The target is a PqqD family protein from Eubacteriales, possibly a single domain of it. Its binding site combines an exposed strand edge, the adjoining face of the sheet, and neighbouring helices that carry both hydrophobic and charged side chains.

Target sequence: MKLKDGFIAYNTGDENLLVATGEAGKSFNGIVRNNETAAFIAELLKNEITEDEIVNKILEEYDVDEKTARKDVKKLLDTFKREGFLE

Starting minibinder, 73 residues: PPYENVGFEFIKLDGDDNELIIYYSAAVEELSEEEIVEELLEIAEDILENGPLNEETEEIYLKILEIILEFLQ

The binder's first strand pairs with the target's backbone at N29, I31 and R33. Its N-terminal loop lies against the target's helices, and its own two helices cover the sheet. All structures and binding effects described here are computed predictions, not laboratory measurements. Each round makes several mutations in the baseline, the best binder so far, and they carry forward only if the variant improves on it.

## Round 1

F8->W, L13->V and K63->F alter binder residues that touch, respectively, target L76, T79 and F80; N29; and V19 and N29. For binding, the set is predicted to be harmful. Binder W8 reaches target K75 but leaves F80, while V13 loses packing and F63 a hydrogen bond at target N29. These losses may outweigh the wider contacts of F63.

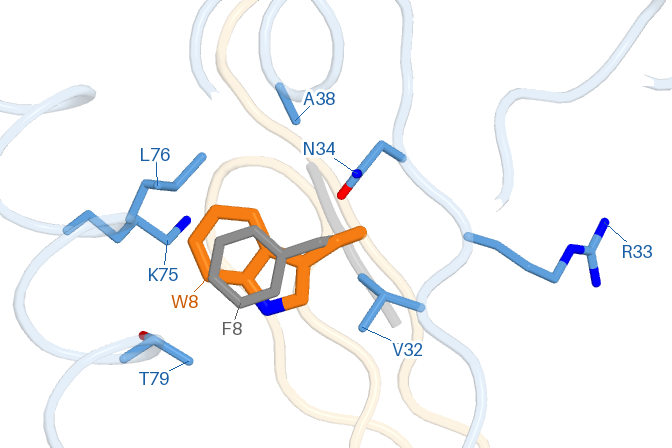
F8->W beside target K75, L76 and T79, with the old side chain gray, the new one orange and target residues blue. These views use one predicted model apiece and draw its polar contacts as dashes; the description keeps to bonds found in a majority of the models.

## Round 2

P2->K and S25->Y change marginal contacts, N5->R replaces a hydrogen-bond partner of target D72, and L13->F enlarges a residue lying against target N29. The modelled interface binds worse. Yet binder R5 forms a salt bridge with target D72, and F13 spreads onto target G30 and I31. Packing lost at binder I11 and I43 may contribute, but the cause is unclear.

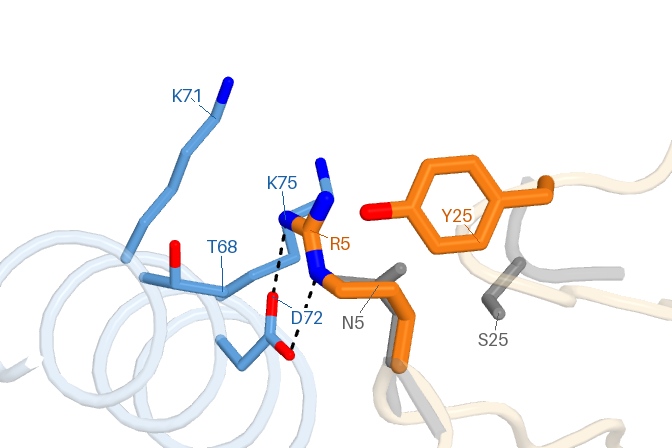
N5->R and S25->Y near target T68, K71, D72 and K75.

## Round 3

K12->T changes a residue resting on target F28, and L31->Q one grazing target R33. E39->M removes an acid that pairs with R33 but sits near target E15. Predicted binding is preserved, so the baseline stays. Binder T12 and Q31 gain hydrogen bonds, and M39 sheds a repulsion along with a salt bridge. Gains and losses appear to cancel.

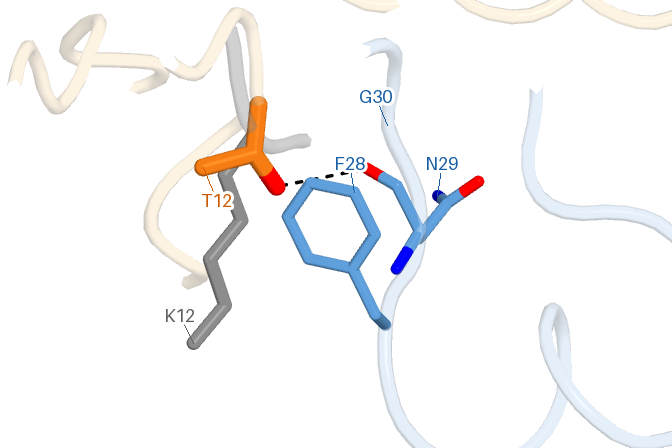
K12->T beside target F28, N29 and G30.

## Round 4

I11->R, I47->M, E59->R and I64->Y change contacts with, respectively, target I31 and R33; Y10; T21; and L17. Should they be made, recognition is expected to deteriorate sharply. No reliable pose emerges, so any explanation is tentative, but an arginine facing target I31 and R33 would put positive charge beside both a hydrophobe and another cation.

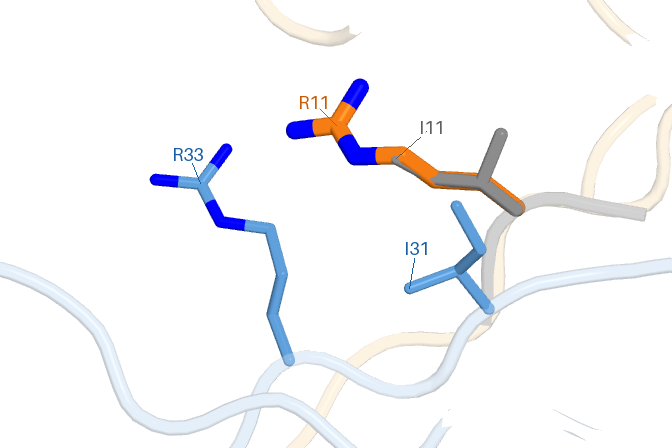
I11->R with target I31 and R33.

## Round 5

V6->F and K12->S replace residues touching target D72 and F28. I43->L alters packing against target Y10, E15 and L17, and E59->H a hydrogen-bond partner of T21. The variant greatly reduces predicted binding. The model cannot place this binder with confidence. Phenylalanine may crowd the loop, but no single mutation can be blamed.

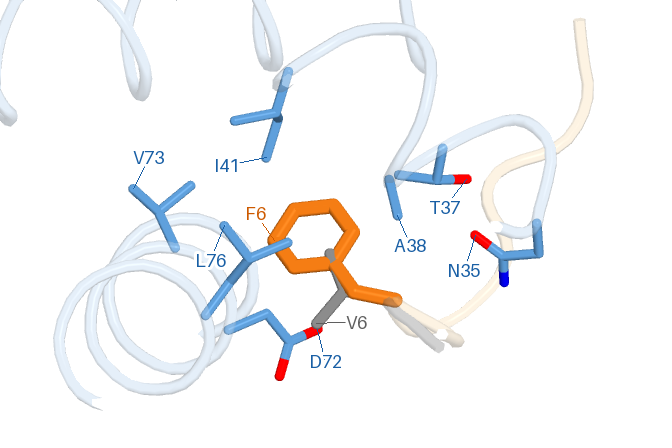
V6->F with target A38, I41, D72 and L76.

## Round 6

P1->S replaces a proline lying on target E61 and Y62. E9->Q and E39->M neutralize two partners of target R33, the latter also close to target E15. For binding, the combination is computed to be beneficial, and it becomes the baseline.

Binder S1 hydrogen-bonds to target E61 and D63, Q9 hydrogen-bonds to R33, and M39 rests on E15 and R33. Since E39->M also appears in the neutral round 3, the newly anchored terminus is a plausible contributor, though its effect is not isolated.

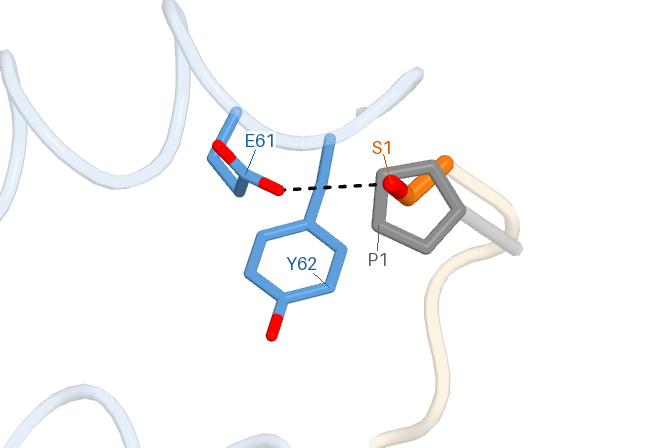
P1->S beside target E61 and Y62.

## Round 7

F8->Y changes a ring on target N34, L76 and T79, and F10->I one on target V32, T79, E83 and F85. M39->K sits by target E15 and R33, and I67->L by I31. The modelled interface binds far better, and all four mutations carry forward.

Binder Y8 hydrogen-bonds to target T79 and the K75 backbone, suggesting that this partly polar surface suits a ring with a hydroxyl. Binder I10 reaches target F28, L67 keeps its contact, and K39 pairs with target E15 despite nearby R33.

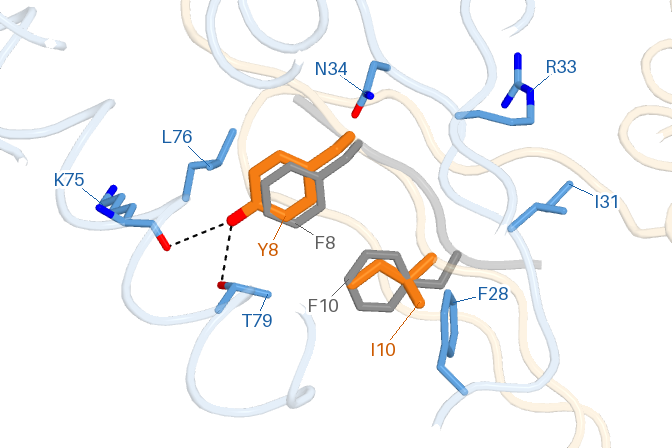
F10->I and F8->Y among target F28, K75, L76 and T79.

## Round 8

Y8->K replaces that hydrogen-bonding ring, N18->D changes a faint contact with target N29, and Y23->F alters a ring on target T79. Predicted binding is greatly diminished. Binder K8 finds no stable partner, the pose shifts, and S1 loses its bonds to target E61. The tyrosine at position 8 probably helps hold the binder in place.

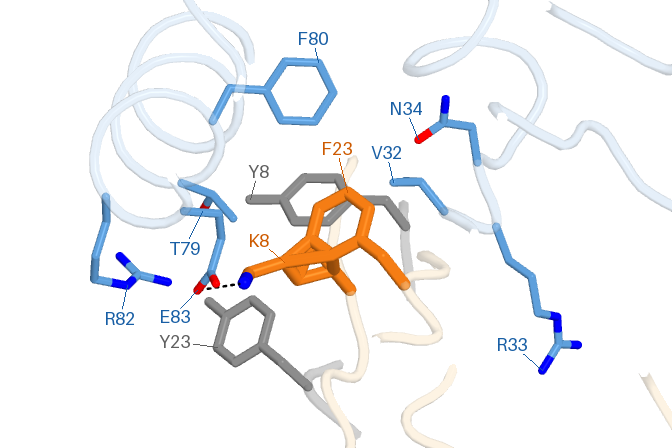
Y8->K and Y23->F near target T79, F80 and E83.

## Round 9

I10->L reshapes the residue against target F28, V32, E83 and F85. Y23->D, K39->Q and E66->Y change neighbours of target T79, E15 and, marginally, N29. With these mutations, recognition is expected to deteriorate severely. Binder D23 brings negative charge near target E83, Q39 forfeits the salt bridge, and L10 leaves target F85. Poorer charge matching is a likely cause.

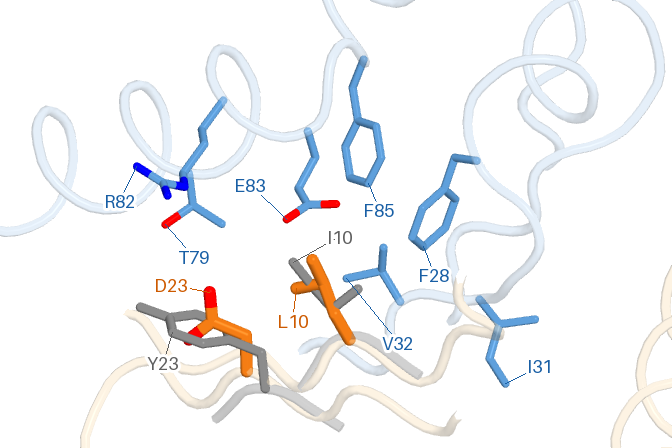
I10->L and Y23->D among target F28, V32, E83 and F85.

## Round 10

E4->P and N5->R alter loop residues hydrogen-bonded to target T37, and to N35 and D72. V28->F changes a residue with no lasting contact, and D46->K one touching target Y10 and T12. The variant improves predicted binding and becomes the baseline.

Binder P4 lies against target T37 and Y62, perhaps stiffening the loop, while R5 pairs with target D72. Binder F28 meets target R33, and K46 retains only target T12. N5->R also appears in the unfavorable round 2, so its salt bridge does not guarantee a gain.

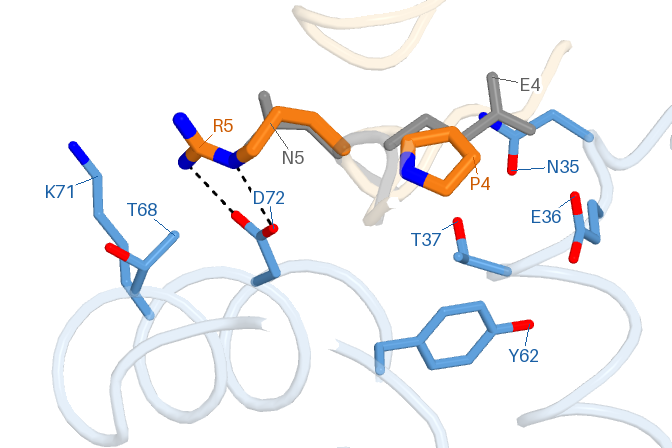
N5->R and E4->P beside target T37, Y62, T68 and D72.

## Round 11

Y3->F removes a hydroxyl bonded to target D72, and K12->E reverses a charge paired with target E83. I10->Y sits by target V32 and F85, and binder F28->Y by target R33. For binding, the set is predicted to be very harmful. Binder F3 keeps its packing without the hydrogen bond, and E12 faces a like charge. These changes probably outweigh a new hydrogen bond from binder Y10 to target E83.

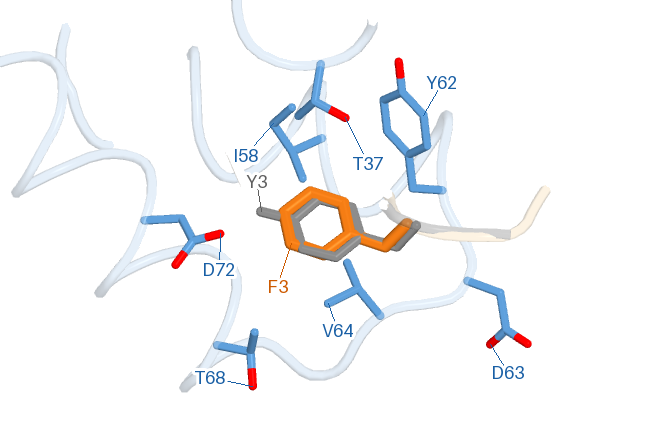
Y3->F among target I58, Y62, V64 and D72.

## Round 12

P2->S changes a residue skimming target Y62. R5->F, Q9->V and Y23->F replace partners of target D72, R33 and T79. The modelled interface binds far worse. Binder F5 and V9 keep their backbone hydrogen bonds but lose their side-chain contacts, while F23 still touches target T79. Backbone pairing apparently needs support from complementary side chains.

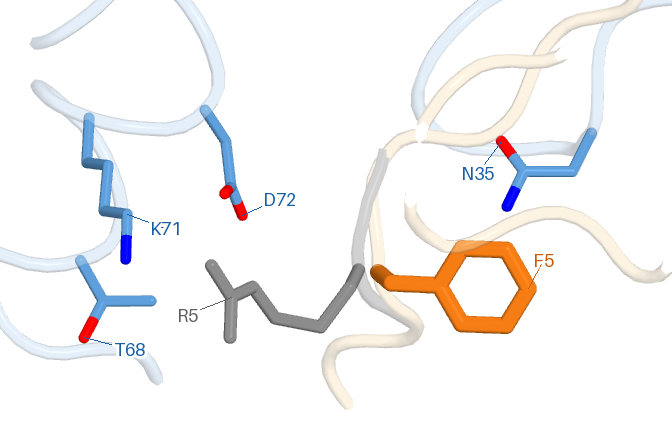
R5->F near target N35, T68, K71 and D72.

## Round 13

S1->Q alters the terminus bonded to target E61 and D63, and V6->I a residue among target A38, I41, D72 and L76. K12->R and binder F28->V change partners of target E83 and R33. Computed binding is strongly diminished.

Binder V28 loses contact, but Q1 and R12 keep their polar partners and I6 touches more of the target. The contacts explain this poorly, although packing lost at binder Y3 and P4 hints at a crowded loop.

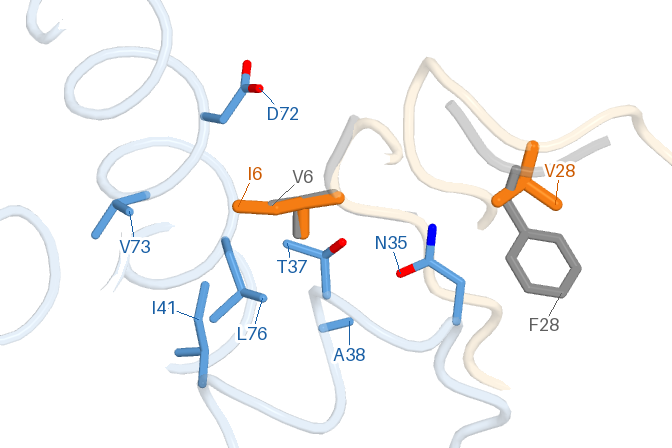
Binder V6->I and F28->V, with target A38, I41, D72 and L76.

## Round 14

G7->Y and I11->L change residues paired with the backbone of target N35 and I31. K39->H and K63->N replace lysines bonded to target E15 and N29. Should they be made, recognition is expected to deteriorate markedly. Backbone pairing survives, but binder H39 trades its salt bridge for a hydrogen bond to target R33, and N63 hardly reaches the sheet. The lysines' length and charge may both matter.

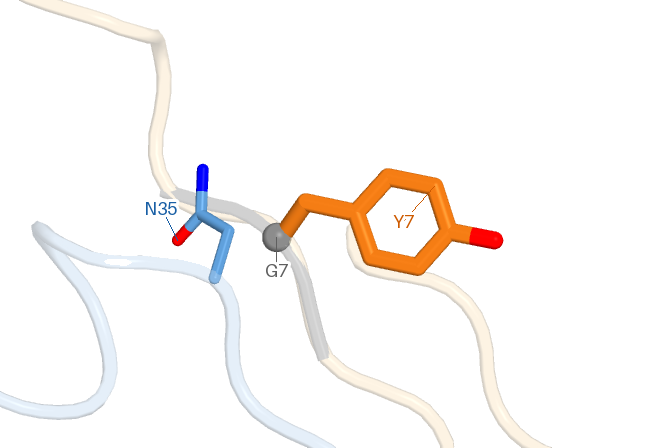
G7->Y beside target N35.

## Round 15

S1->D changes the terminus at target E61 and D63, and L67->R a leucine on target I31. L40->N and E66->D alter slight contacts with target I31 and N29. The variant reduces predicted binding by a large margin. Binder D1 sits near acidic target E61, and the other three make no stable contact. Repulsion and lost hydrophobic packing are both plausible causes.

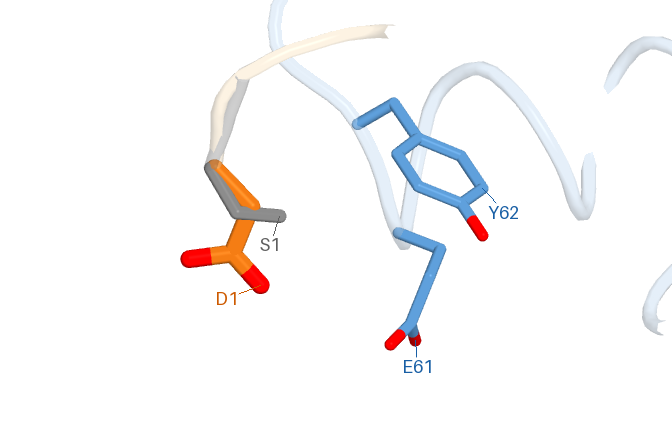
S1->D beside target E61 and Y62.

## Round 16

Y3->I replaces the ring that lies among target T37, I58, Y62 and V64 and bonds to D72. K12->R, L40->Y and E56->M change neighbours of target E83, I31 and I8. For binding, the set is predicted to be harmful. Binder I3 retains only target Y62, a loss that the added contacts of the other three apparently cannot offset.

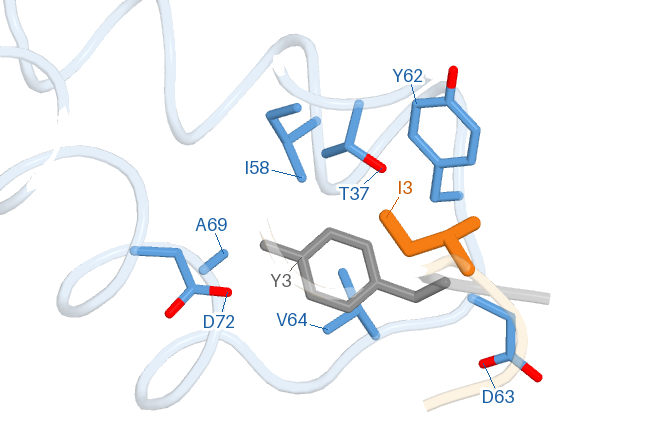
Y3->I among target T37, I58, Y62, V64 and D72.

## The resulting design

The best design is that of round 10, which also carries the mutations of rounds 6 and 7, with lysine superseding methionine at position 39. Its interface is modelled with confidence, and it is predicted to bind far better than the start.

Final sequence: SPYPRVGYQIIKLDGDDNELIIYYSAAFEELSEEEIVEKLLEIAEKILENGPLNEETEEIYLKILELILEFLQ

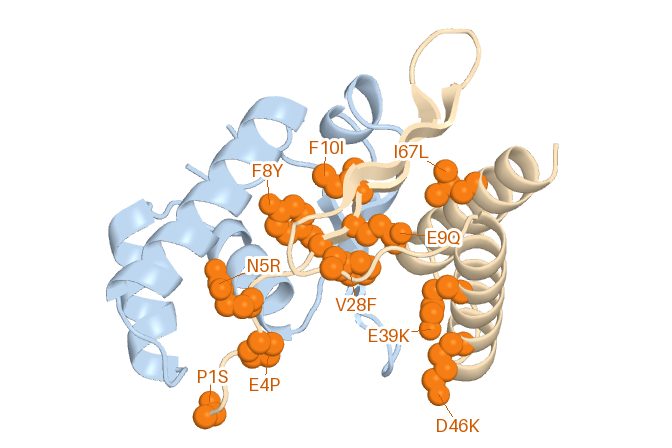
The final complex, with the target pale blue, the binder pale orange and side chains that differ from the start as orange spheres.

## What the target favors

Because the mutations come in groups, preferences at single positions remain inferences. The predictions favor a binder whose residues 7 to 13 pair with the target's backbone from N35 to N29. Along this stretch they favor tyrosine at 8 for target L76 and T79, glutamine at 9 for R33, branched hydrophobes at 10 and 11, and lysine at 12 for target E83.

In the binder's N-terminal loop, they favor a small hydrogen-bonding residue at 1, proline at 4 and compact valine at 6, with Y3 and R5 both engaging target D72. Elsewhere on the binder, the preferred residues are aromatics at 23 and 28, lysines at 39 and 63 to reach target E15 and N29, and a hydrophobe at 67 to cover target I31.

The predictions disfavor acids beside target E61 or E83, charges facing target I31, extra bulk at binder positions 6 and 7, and loss of the tyrosines at 3 and 8, each of which supplies both packing and hydrogen bonding.